Antibody Fv variants against a HicA family toxin

The starting design is an antibody Fv directed at a bacterial HicA family toxin from a type II toxin-antitoxin system. Every structure and every verdict on binding here is computed, not measured.

Target sequence: MCLSRLIVGKYPSWNCRQLERRLKEIGCRLVRTSGGHRHYSNPFHPERLITFAWHPGDVPRGIIADIAEDLGVSRDEFYFKKF

Starting design: VH: EVQLVESGGGLVQPGGSLRLSCAASGFNYSIFIMNWVRQAPGKGLEWVGEIGGRIKKGTTHYAESVKGRFTISRDDSKNSLYLQMNSLKTEDTAVYYCARGRPIISSGSYVSQFNGPWGQGTTVTVSS VL: DIVMTQTPLSLSVTPGQPASISCKSSQSLLNRRGNTYLNWVLQKPGQSPQRLIYEASNRASGVPDRFSGSGSGTDFTLKISRVEAEDVGVYYCMQSLKLHTFGQGTKLEIK

This is the structural model for those sequences.
Amino acid sequence: MCLSRLIVGKYPSWNCRQLERRLKEIGCRLVRTSGGHRHYSNPFHPERLITFAWHPGDVPRGIIADIAEDLGVSRDEFYFKKF
Amino acid sequence: EVQLVESGGGLVQPGGSLRLSCAASGFNYSIFIMNWVRQAPGKGLEWVGEIGGRIKKGTTHYAESVKGRFTISRDDSKNSLYLQMNSLKTEDTAVYYCARGRPIISSGSYVSQFNGPWGQGTTVTVSS
Amino acid sequence: DIVMTQTPLSLSVTPGQPASISCKSSQSLLNRRGNTYLNWVLQKPGQSPQRLIYEASNRASGVPDRFSGSGSGTDFTLKISRVEAEDVGVYYCMQSLKLHTFGQGTKLEIK
Repeated sequence: MCLSRLIVGKYPSWNCRQLERRLKEIGCRLVRTSGGHRHYSNPFHPERLITFAWHPGDVPRGIIADIAEDLGVSRDEFYFKKF
Repeated sequence: EVQLVESGGGLVQPGGSLRLSCAASGFNYSIFIMNWVRQAPGKGLEWVGEIGGRIKKGTTHYAESVKGRFTISRDDSKNSLYLQMNSLKTEDTAVYYCARGRPIISSGSYVSQFNGPWGQGTTVTVSS
Repeated sequence: DIVMTQTPLSLSVTPGQPASISCKSSQSLLNRRGNTYLNWVLQKPGQSPQRLIYEASNRASGVPDRFSGSGSGTDFTLKISRVEAEDVGVYYCMQSLKLHTFGQGTKLEIK
């Protein structure tokens, strides 16, 4: 099965501020900003930072999916569950 | 530092009830999954159950041996974990430990991964 | 349910010699991103259990480097390069992929 046939339109488009707000709701905190990237603590893995490029536009959905996995939540939960 | 302290163990007759507590400190308690694990005298470790944190909305899972008799709850305002044990059997005699876990994604299911430390344990003896 | 099988169940070792403990799971413990949900736990005499190895090969904080974990899929090994008197206790492997299951334990004694 080709992954290009999996329509990802059921998930909203998030910009960097929306992603940051969600990270903070889970318990992540901004620890540094460098090189156009922001680095957040992962409360479940203190030795591993969550990092993504900070730009005006939508965060790629693959990046959000990887972050959700690093936090131990499903993509549906990361997007939709009220915390 | 992360600390977990169990309490509430004691001697109880078969068919009786007992409530264990686990006091947590040194971490952001509300987001972590919490576990109960027990060890019968001279035996190995047996997982009893888990309760999810804020992200999992307190969802519980239990080992088959205790399902329907034991209830796990938590009070995030008090950083406390509880195990209500009803209809106790002599087979429930054990040291009971609480242990911190973190959420993981596994094949569409959520389970905890233990990420320590464990408490010191509290002893439950079910005897006539 | 995922069954965890340890061998040997008992091990007697001369101080300074290596030790090796095997753990097999009835199903692969690997997730799609390559993480392995296998842990090793040590219970020293008269003490509560303590974390030793997580994710098959990562030492928990404070664990000496003479301890190492390896393996993937269904076959895992804990090695102690030079056993010391403080290493006595019961070693458990434990999976965290689907709920939790412990192996039977391996008792390590000093000869």

Numbering runs sequentially along each chain, and antibody residues are labelled heavy or light. Heavy Ile31, Phe32, Ile55, Arg102 and Pro103 gather around target Phe44, in a loop. CDR-H3 also follows the target loop from Gly72 to Ser74, while CDR-H2 reaches target Lys81 and Phe83. Light Arg32 and Arg33 form salt bridges with target Glu69, and light Glu55 pairs with target Arg48. This design is the first baseline, and each round mutates the baseline of the moment.

Round 1 is heavy Pro103Tyr + light Tyr54Asn, and predicted affinity is lower. The CDR-H3 proline rests on target Phe44 and Gly72, while the framework tyrosine only grazes target Glu47. The variant cannot be placed reliably. The proline's closer contact makes its loss the likelier cause, though the mutations are not separated.

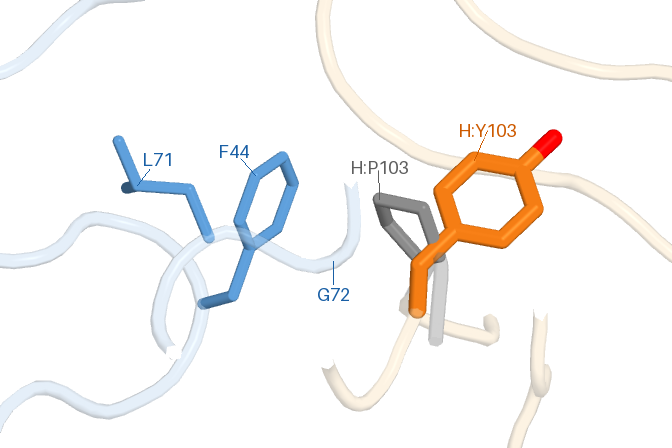
Heavy Pro103Tyr overlaid on the baseline pose, with the old side chain gray, the new one orange, and target Phe44, Leu71 and Gly72 blue. Dashes in these pictures mark polar contacts in a single prediction; the text counts only contacts that most of the models share.

Round 2, light Arg32Leu + Arg33Tyr, is expected to reduce affinity. Both CDR-L1 arginines pair with target Glu69, and light Arg33 also reaches target Asp70 and the backbone of Asp66. No dependable pose emerges, but neutral side chains cannot keep salt bridges to this acidic patch, which plausibly explains the loss.

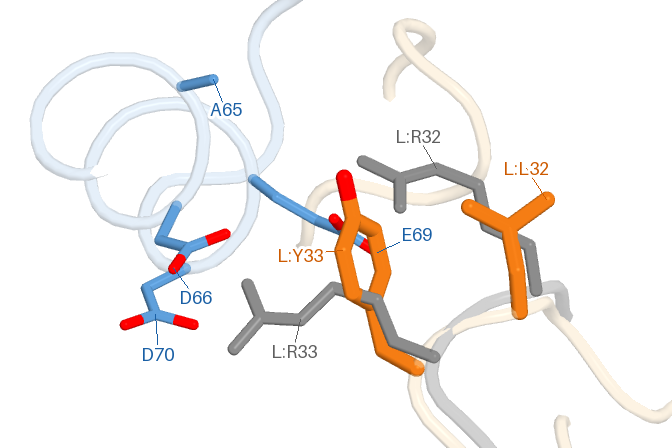
Light Arg32Leu + Arg33Tyr overlaid on the baseline pose, near target Asp66, Glu69 and Asp70.

In round 3, heavy Ile55Val is predicted to be damaging. This CDR-H2 isoleucine sits among target Ile26, Phe44, Val73 and Phe83. Valine is a carbon shorter and may underfill that hydrophobic patch, although its placement is uncertain.

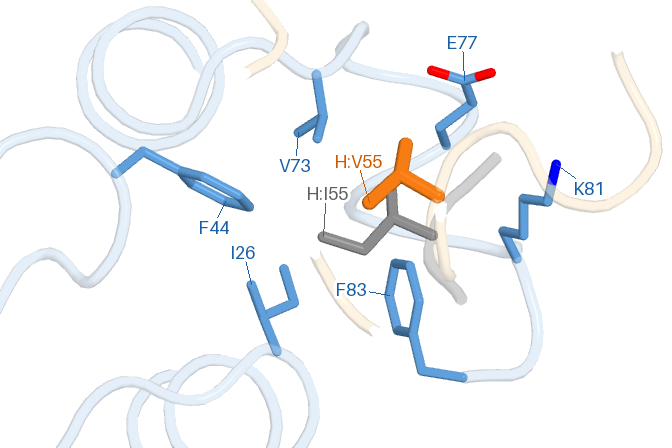
Heavy Ile55Val with target Ile26, Phe44, Val73 and Phe83.

Round 4 combines heavy Pro103Val + Ile105Asp, and predicted affinity falls. The baseline isoleucine lies against target Glu69, Gly72 and Val73. With no trustworthy model of the variant, either mutation could be responsible: valine removes the proline ring, and aspartate may put a negative charge near the target's glutamate.

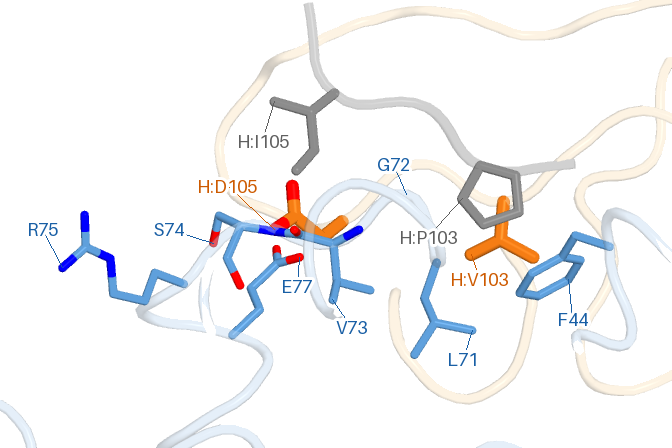
Heavy Pro103Val + Ile105Asp overlaid on the baseline pose, near target Phe44, Gly72 and Val73.

Round 5 makes heavy Pro103Ala alone, which is expected to reduce affinity. The binding geometry is unresolved. Alanine offers less surface to target Phe44 and Gly72 and leaves the backbone freer, so the proline may supply both packing and loop shape.

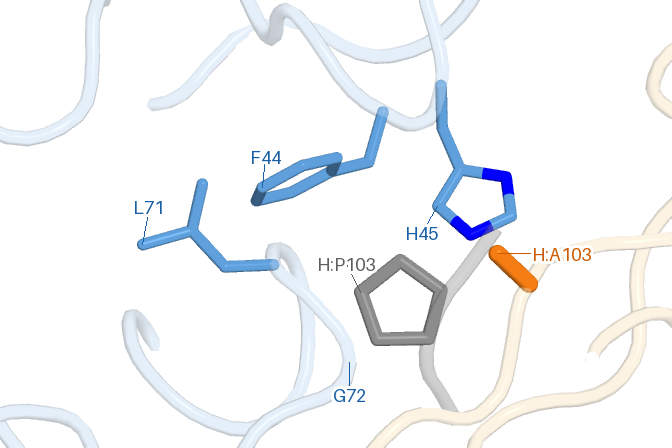
Heavy Pro103Ala with target Phe44, His45 and Gly72.

With heavy Pro103Met in round 6, predicted affinity is lower, again without a reliable pose. A long, flexible hydrophobic side chain fails to stand in for proline just as a small one does, suggesting that hydrophobicity alone is not enough beside target Phe44.

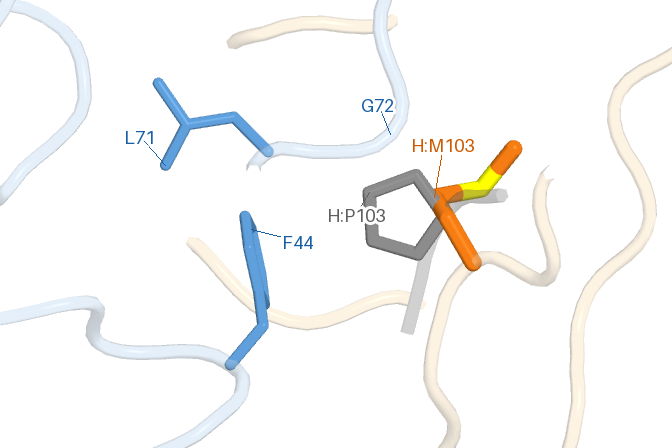
Heavy Pro103Met overlaid on the baseline pose, near target Phe44, Leu71 and Gly72.

Round 7, heavy Lys57Gly, is expected to enhance affinity greatly. The CDR-H2 lysine lies against target Lys81, whereas glycine hardly reaches it. Relief of repulsion between positive charges is a reasonable inference, as is extra backbone freedom. The gain comes even though heavy Ile55 loses target Phe44 and heavy Tyr110 loses target Glu77. This variant becomes the baseline.

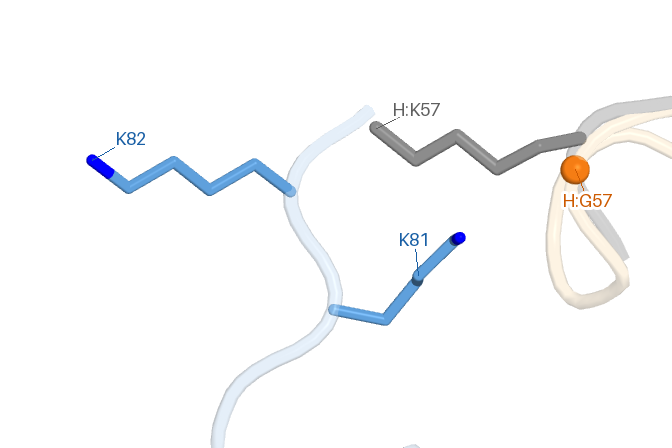
Heavy Lys57Gly with target Lys81 and Lys82.

Round 8 introduces heavy Ile104Lys + Ile105Tyr, and predicted affinity is far lower. In the baseline, heavy Ile104 just brushes target Gly72, and heavy Ile105 contacts target Glu69 and Gly72. The variant has no credible placement, so the contacts cannot say whether the added charge, the larger ring or their combination is at fault.

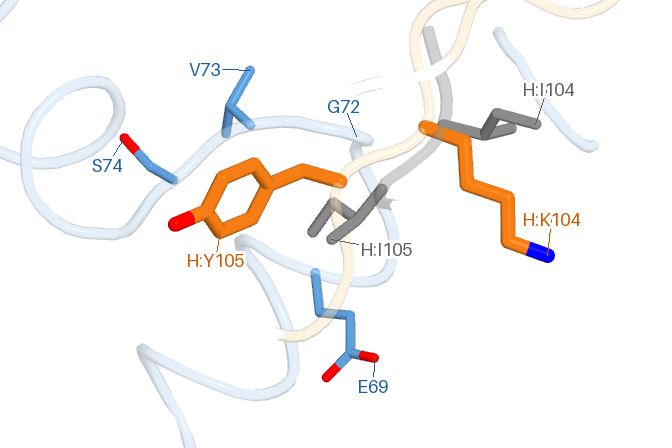
Heavy Ile104Lys + Ile105Tyr with target Glu69, Gly72, Val73 and Ser74.

Round 9, heavy Ile105Tyr + light Arg33Lys, is predicted to be advantageous. The tyrosine gives up isoleucine's contact with target Glu69 and lies along Gly72, Val73 and Ser74, while the lysine preserves the salt bridge to target Glu69. Broader coverage of the loop may account for the gain, though neither mutation is isolated. The result also casts suspicion on heavy Ile104Lys in round 8. Both round 9 mutations enter the baseline.

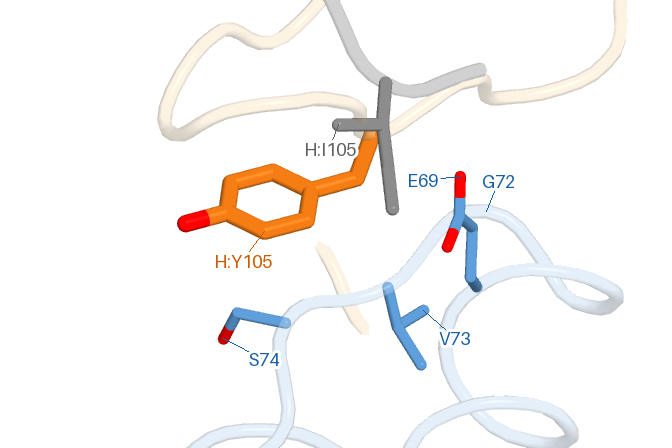
Heavy Ile105Tyr with target Glu69, Gly72, Val73 and Ser74.

In round 10, heavy Lys56Arg gives higher predicted affinity. This CDR-H2 position keeps its salt bridge with target Glu77 and adds a hydrogen bond to the backbone of target Gly72, as arginine's branched group of donors allows. Heavy Ile104 and Tyr105 gain backbone-to-backbone hydrogen bonds with that glycine, and heavy Tyr110 settles against target Ser74. These gains appear to outweigh the lost packing of heavy Ile55 on target Ile26 and heavy Tyr105 on target Gly72, along with a lost hydrogen bond from heavy Arg102 to the target Phe44 backbone. The arginine is carried forward.

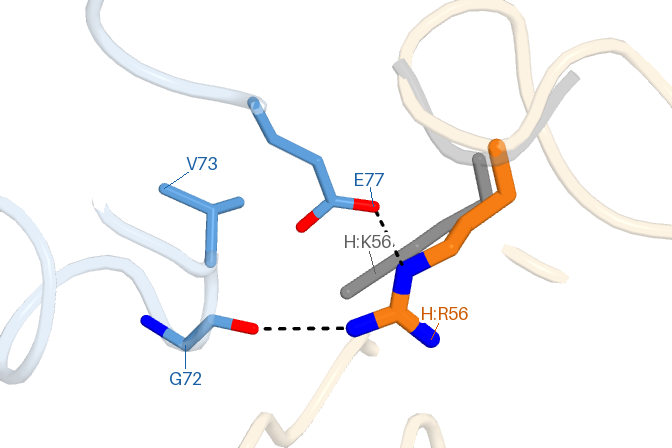
Heavy Lys56Arg with target Gly72, Val73 and Glu77.

Round 11, heavy Ile31Val + Tyr110Leu, is predicted to be severely damaging. In CDR-H1, valine retains target Phe44 but no longer reaches Pro43. In CDR-H3, leucine loses the tyrosine's hydrogen bond and packing with target Ser74 and only skims Glu77. Both side chains shrink, and either may matter. Heavy Ile55 and Arg102 regain the contacts lost in round 10, evidently without compensating.

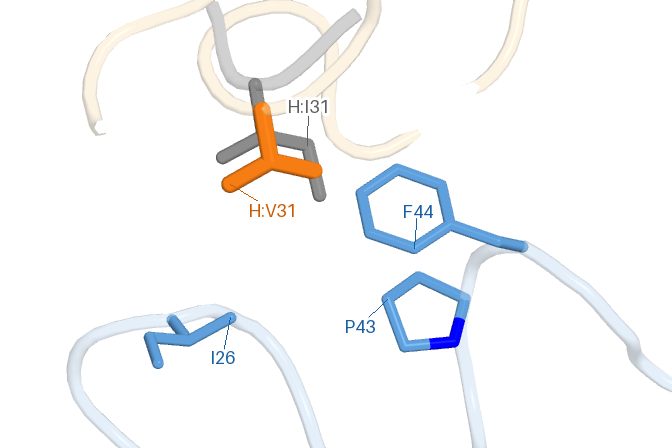
Heavy Ile31Val with target Ile26, Pro43 and Phe44.

Round 12 brings heavy Phe32Met + Arg54Pro, and predicted affinity drops steeply. The CDR-H1 phenylalanine meets target Phe44, and the CDR-H2 arginine leans on target Phe83 while hydrogen bonding to the Glu25 backbone. The new contacts are unknown. Lost aromatic packing and a loop distorted by proline are both possible causes.

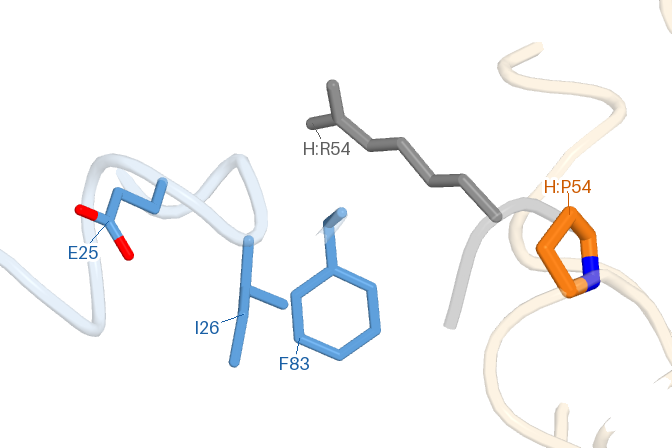
Heavy Arg54Pro with target Glu25, Ile26 and Phe83.

Heavy Ile55Glu, in round 13, is expected to reduce affinity sharply. The isoleucine now contacts target Val73, Glu77 and Phe83. No firm pose is obtained, but a carboxylate would presumably be ill suited to a spot between hydrophobic side chains and another acid.

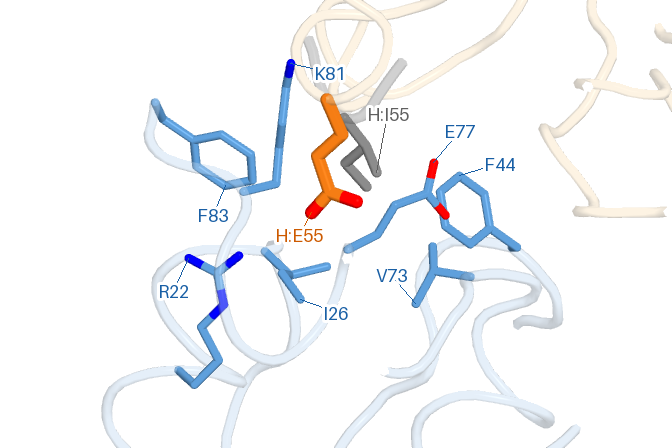
Heavy Ile55Glu overlaid on the baseline pose, near target Val73, Glu77 and Phe83.

Round 14 is heavy Ile55Gly + Tyr110Arg, with much lower predicted affinity. Glycine removes the side chain that meets target Val73 and Phe83, and arginine replaces the ring lying on target Ser74 and Glu77. The variant's placement is unclear, and the harm may come from either site.

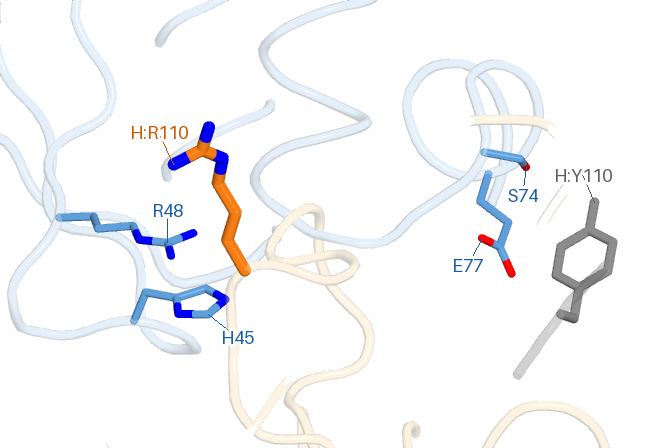
Heavy Tyr110Arg overlaid on the baseline pose, with target His45, Arg48, Ser74 and Glu77.

In round 15, heavy Pro103Leu is predicted to be highly damaging. The baseline proline still touches target Phe44 and Gly72, and the leucine variant yields no convincing complex. As with alanine and methionine, the likely problem is loss of the compact ring that restrains CDR-H3.

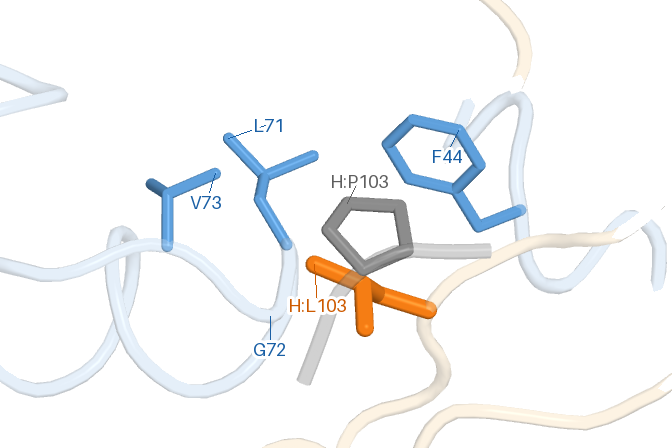
Heavy Pro103Leu overlaid on the baseline pose, near target Phe44, Gly72 and Val73.

Round 16 pairs heavy Ile31Val + Ile55Asp, and predicted affinity is far lower. Neither new side chain can be located with confidence. Aspartate probably shares glutamate's mismatch with target Val73, Glu77 and Phe83, while valine may again give up target Pro43.

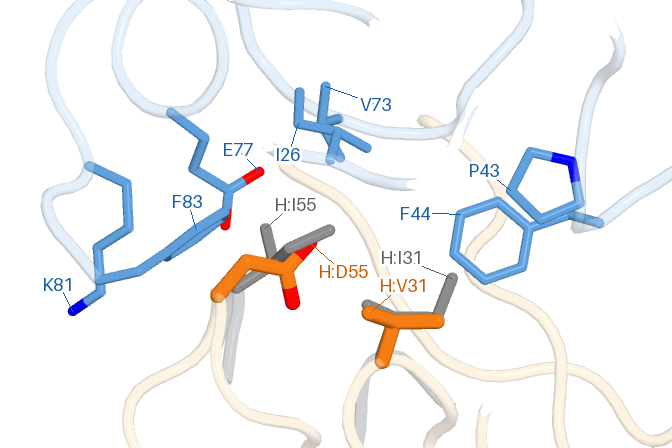
Heavy Ile31Val + Ile55Asp overlaid on the baseline pose, near target Pro43, Phe44, Val73, Glu77 and Phe83.

Round 17, heavy Ile55Leu + Tyr105Leu, is expected to reduce affinity greatly. Heavy Leu55 keeps target Val73 and Phe83 and trades Glu77 for Ile26 and Lys81. Heavy Leu105 still covers target Val73 and Ser74, but it and heavy Ile104 lose their backbone hydrogen bonds to target Gly72. Heavy Arg102 replaces heavy Asn115 in bonding to the target Phe44 backbone. Since much of the packing survives, the lost backbone pairing may be the cost, though it cannot be assigned to one mutation.

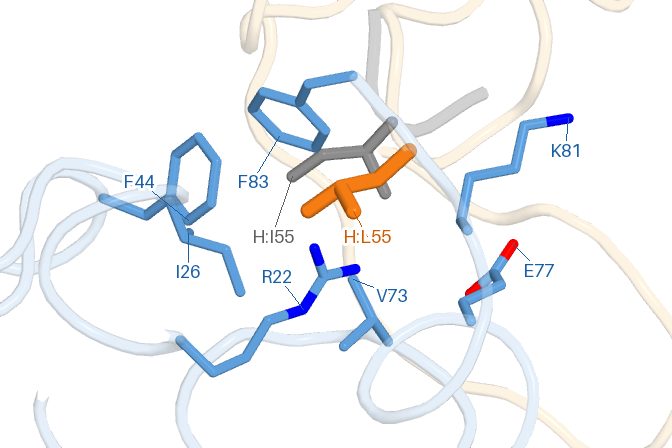
Heavy Ile55Leu with target Ile26, Val73, Lys81 and Phe83.

In round 18, heavy Arg54Val is predicted to be tolerated, leaving affinity about the same. Valine maintains contact with target Phe83 but drops the hydrogen bond to the target Glu25 backbone, which therefore seems dispensable. The baseline keeps its arginine.

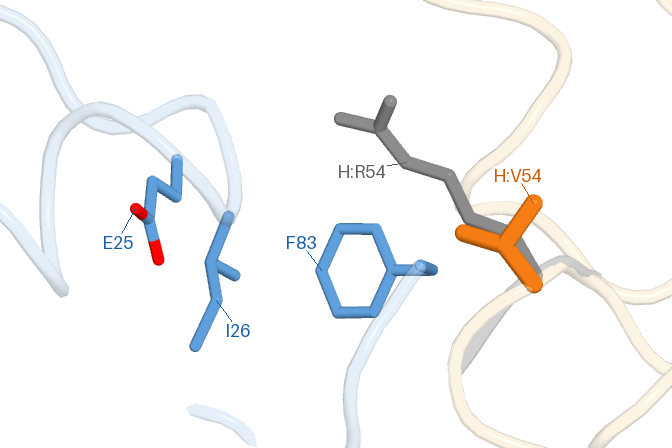
Heavy Arg54Val with target Glu25, Ile26 and Phe83.

The top-ranked design carries heavy Lys56Arg + Lys57Gly + Ile105Tyr + light Arg33Lys. Its interface is modelled confidently, and its predicted affinity is far higher than that of the start.

Final design: VH: EVQLVESGGGLVQPGGSLRLSCAASGFNYSIFIMNWVRQAPGKGLEWVGEIGGRIRGGTTHYAESVKGRFTISRDDSKNSLYLQMNSLKTEDTAVYYCARGRPIYSSGSYVSQFNGPWGQGTTVTVSS VL: DIVMTQTPLSLSVTPGQPASISCKSSQSLLNRKGNTYLNWVLQKPGQSPQRLIYEASNRASGVPDRFSGSGSGTDFTLKISRVEAEDVGVYYCMQSLKLHTFGQGTKLEIK

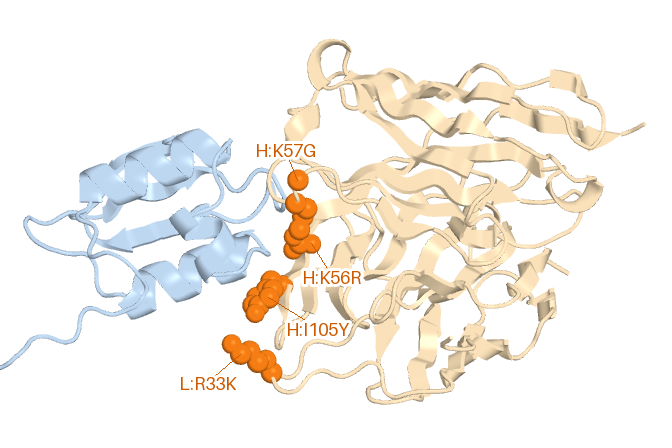
The final complex, with the target pale blue, the Fv pale orange, and side chains that differ from the start as orange spheres.

For this target, the predictions favor a heavy chain that grips the Phe44 loop and the Gly72 to Ser74 loop together. Target Phe44 is enclosed by heavy Ile31, Phe32, Arg102 and Pro103, with hydrogen bonds from heavy Arg102 to target His45 and from heavy Asn115 to the target Phe44 backbone. Target Gly72 offers its backbone to the main chain of heavy 104 and 105 and to arginine at heavy 56, which also pairs with target Glu77. Tyrosines at heavy 105 and 110 cover target Ser74, although the support for each comes from combined mutations.

The predictions also favor proline at heavy 103, isoleucine at heavy 55 against target Val73 and Phe83, and glycine over lysine at heavy 57 beside target Lys81. Heavy 54 accepts arginine or valine. Positive residues at light 32 and 33 look useful near target Glu69 in the earlier models, but are not among the final design's main contacts. The changes to avoid are replacing heavy Pro103, shortening heavy Ile55 or making it acidic, and probably anything that disturbs the backbone pairing with target Gly72.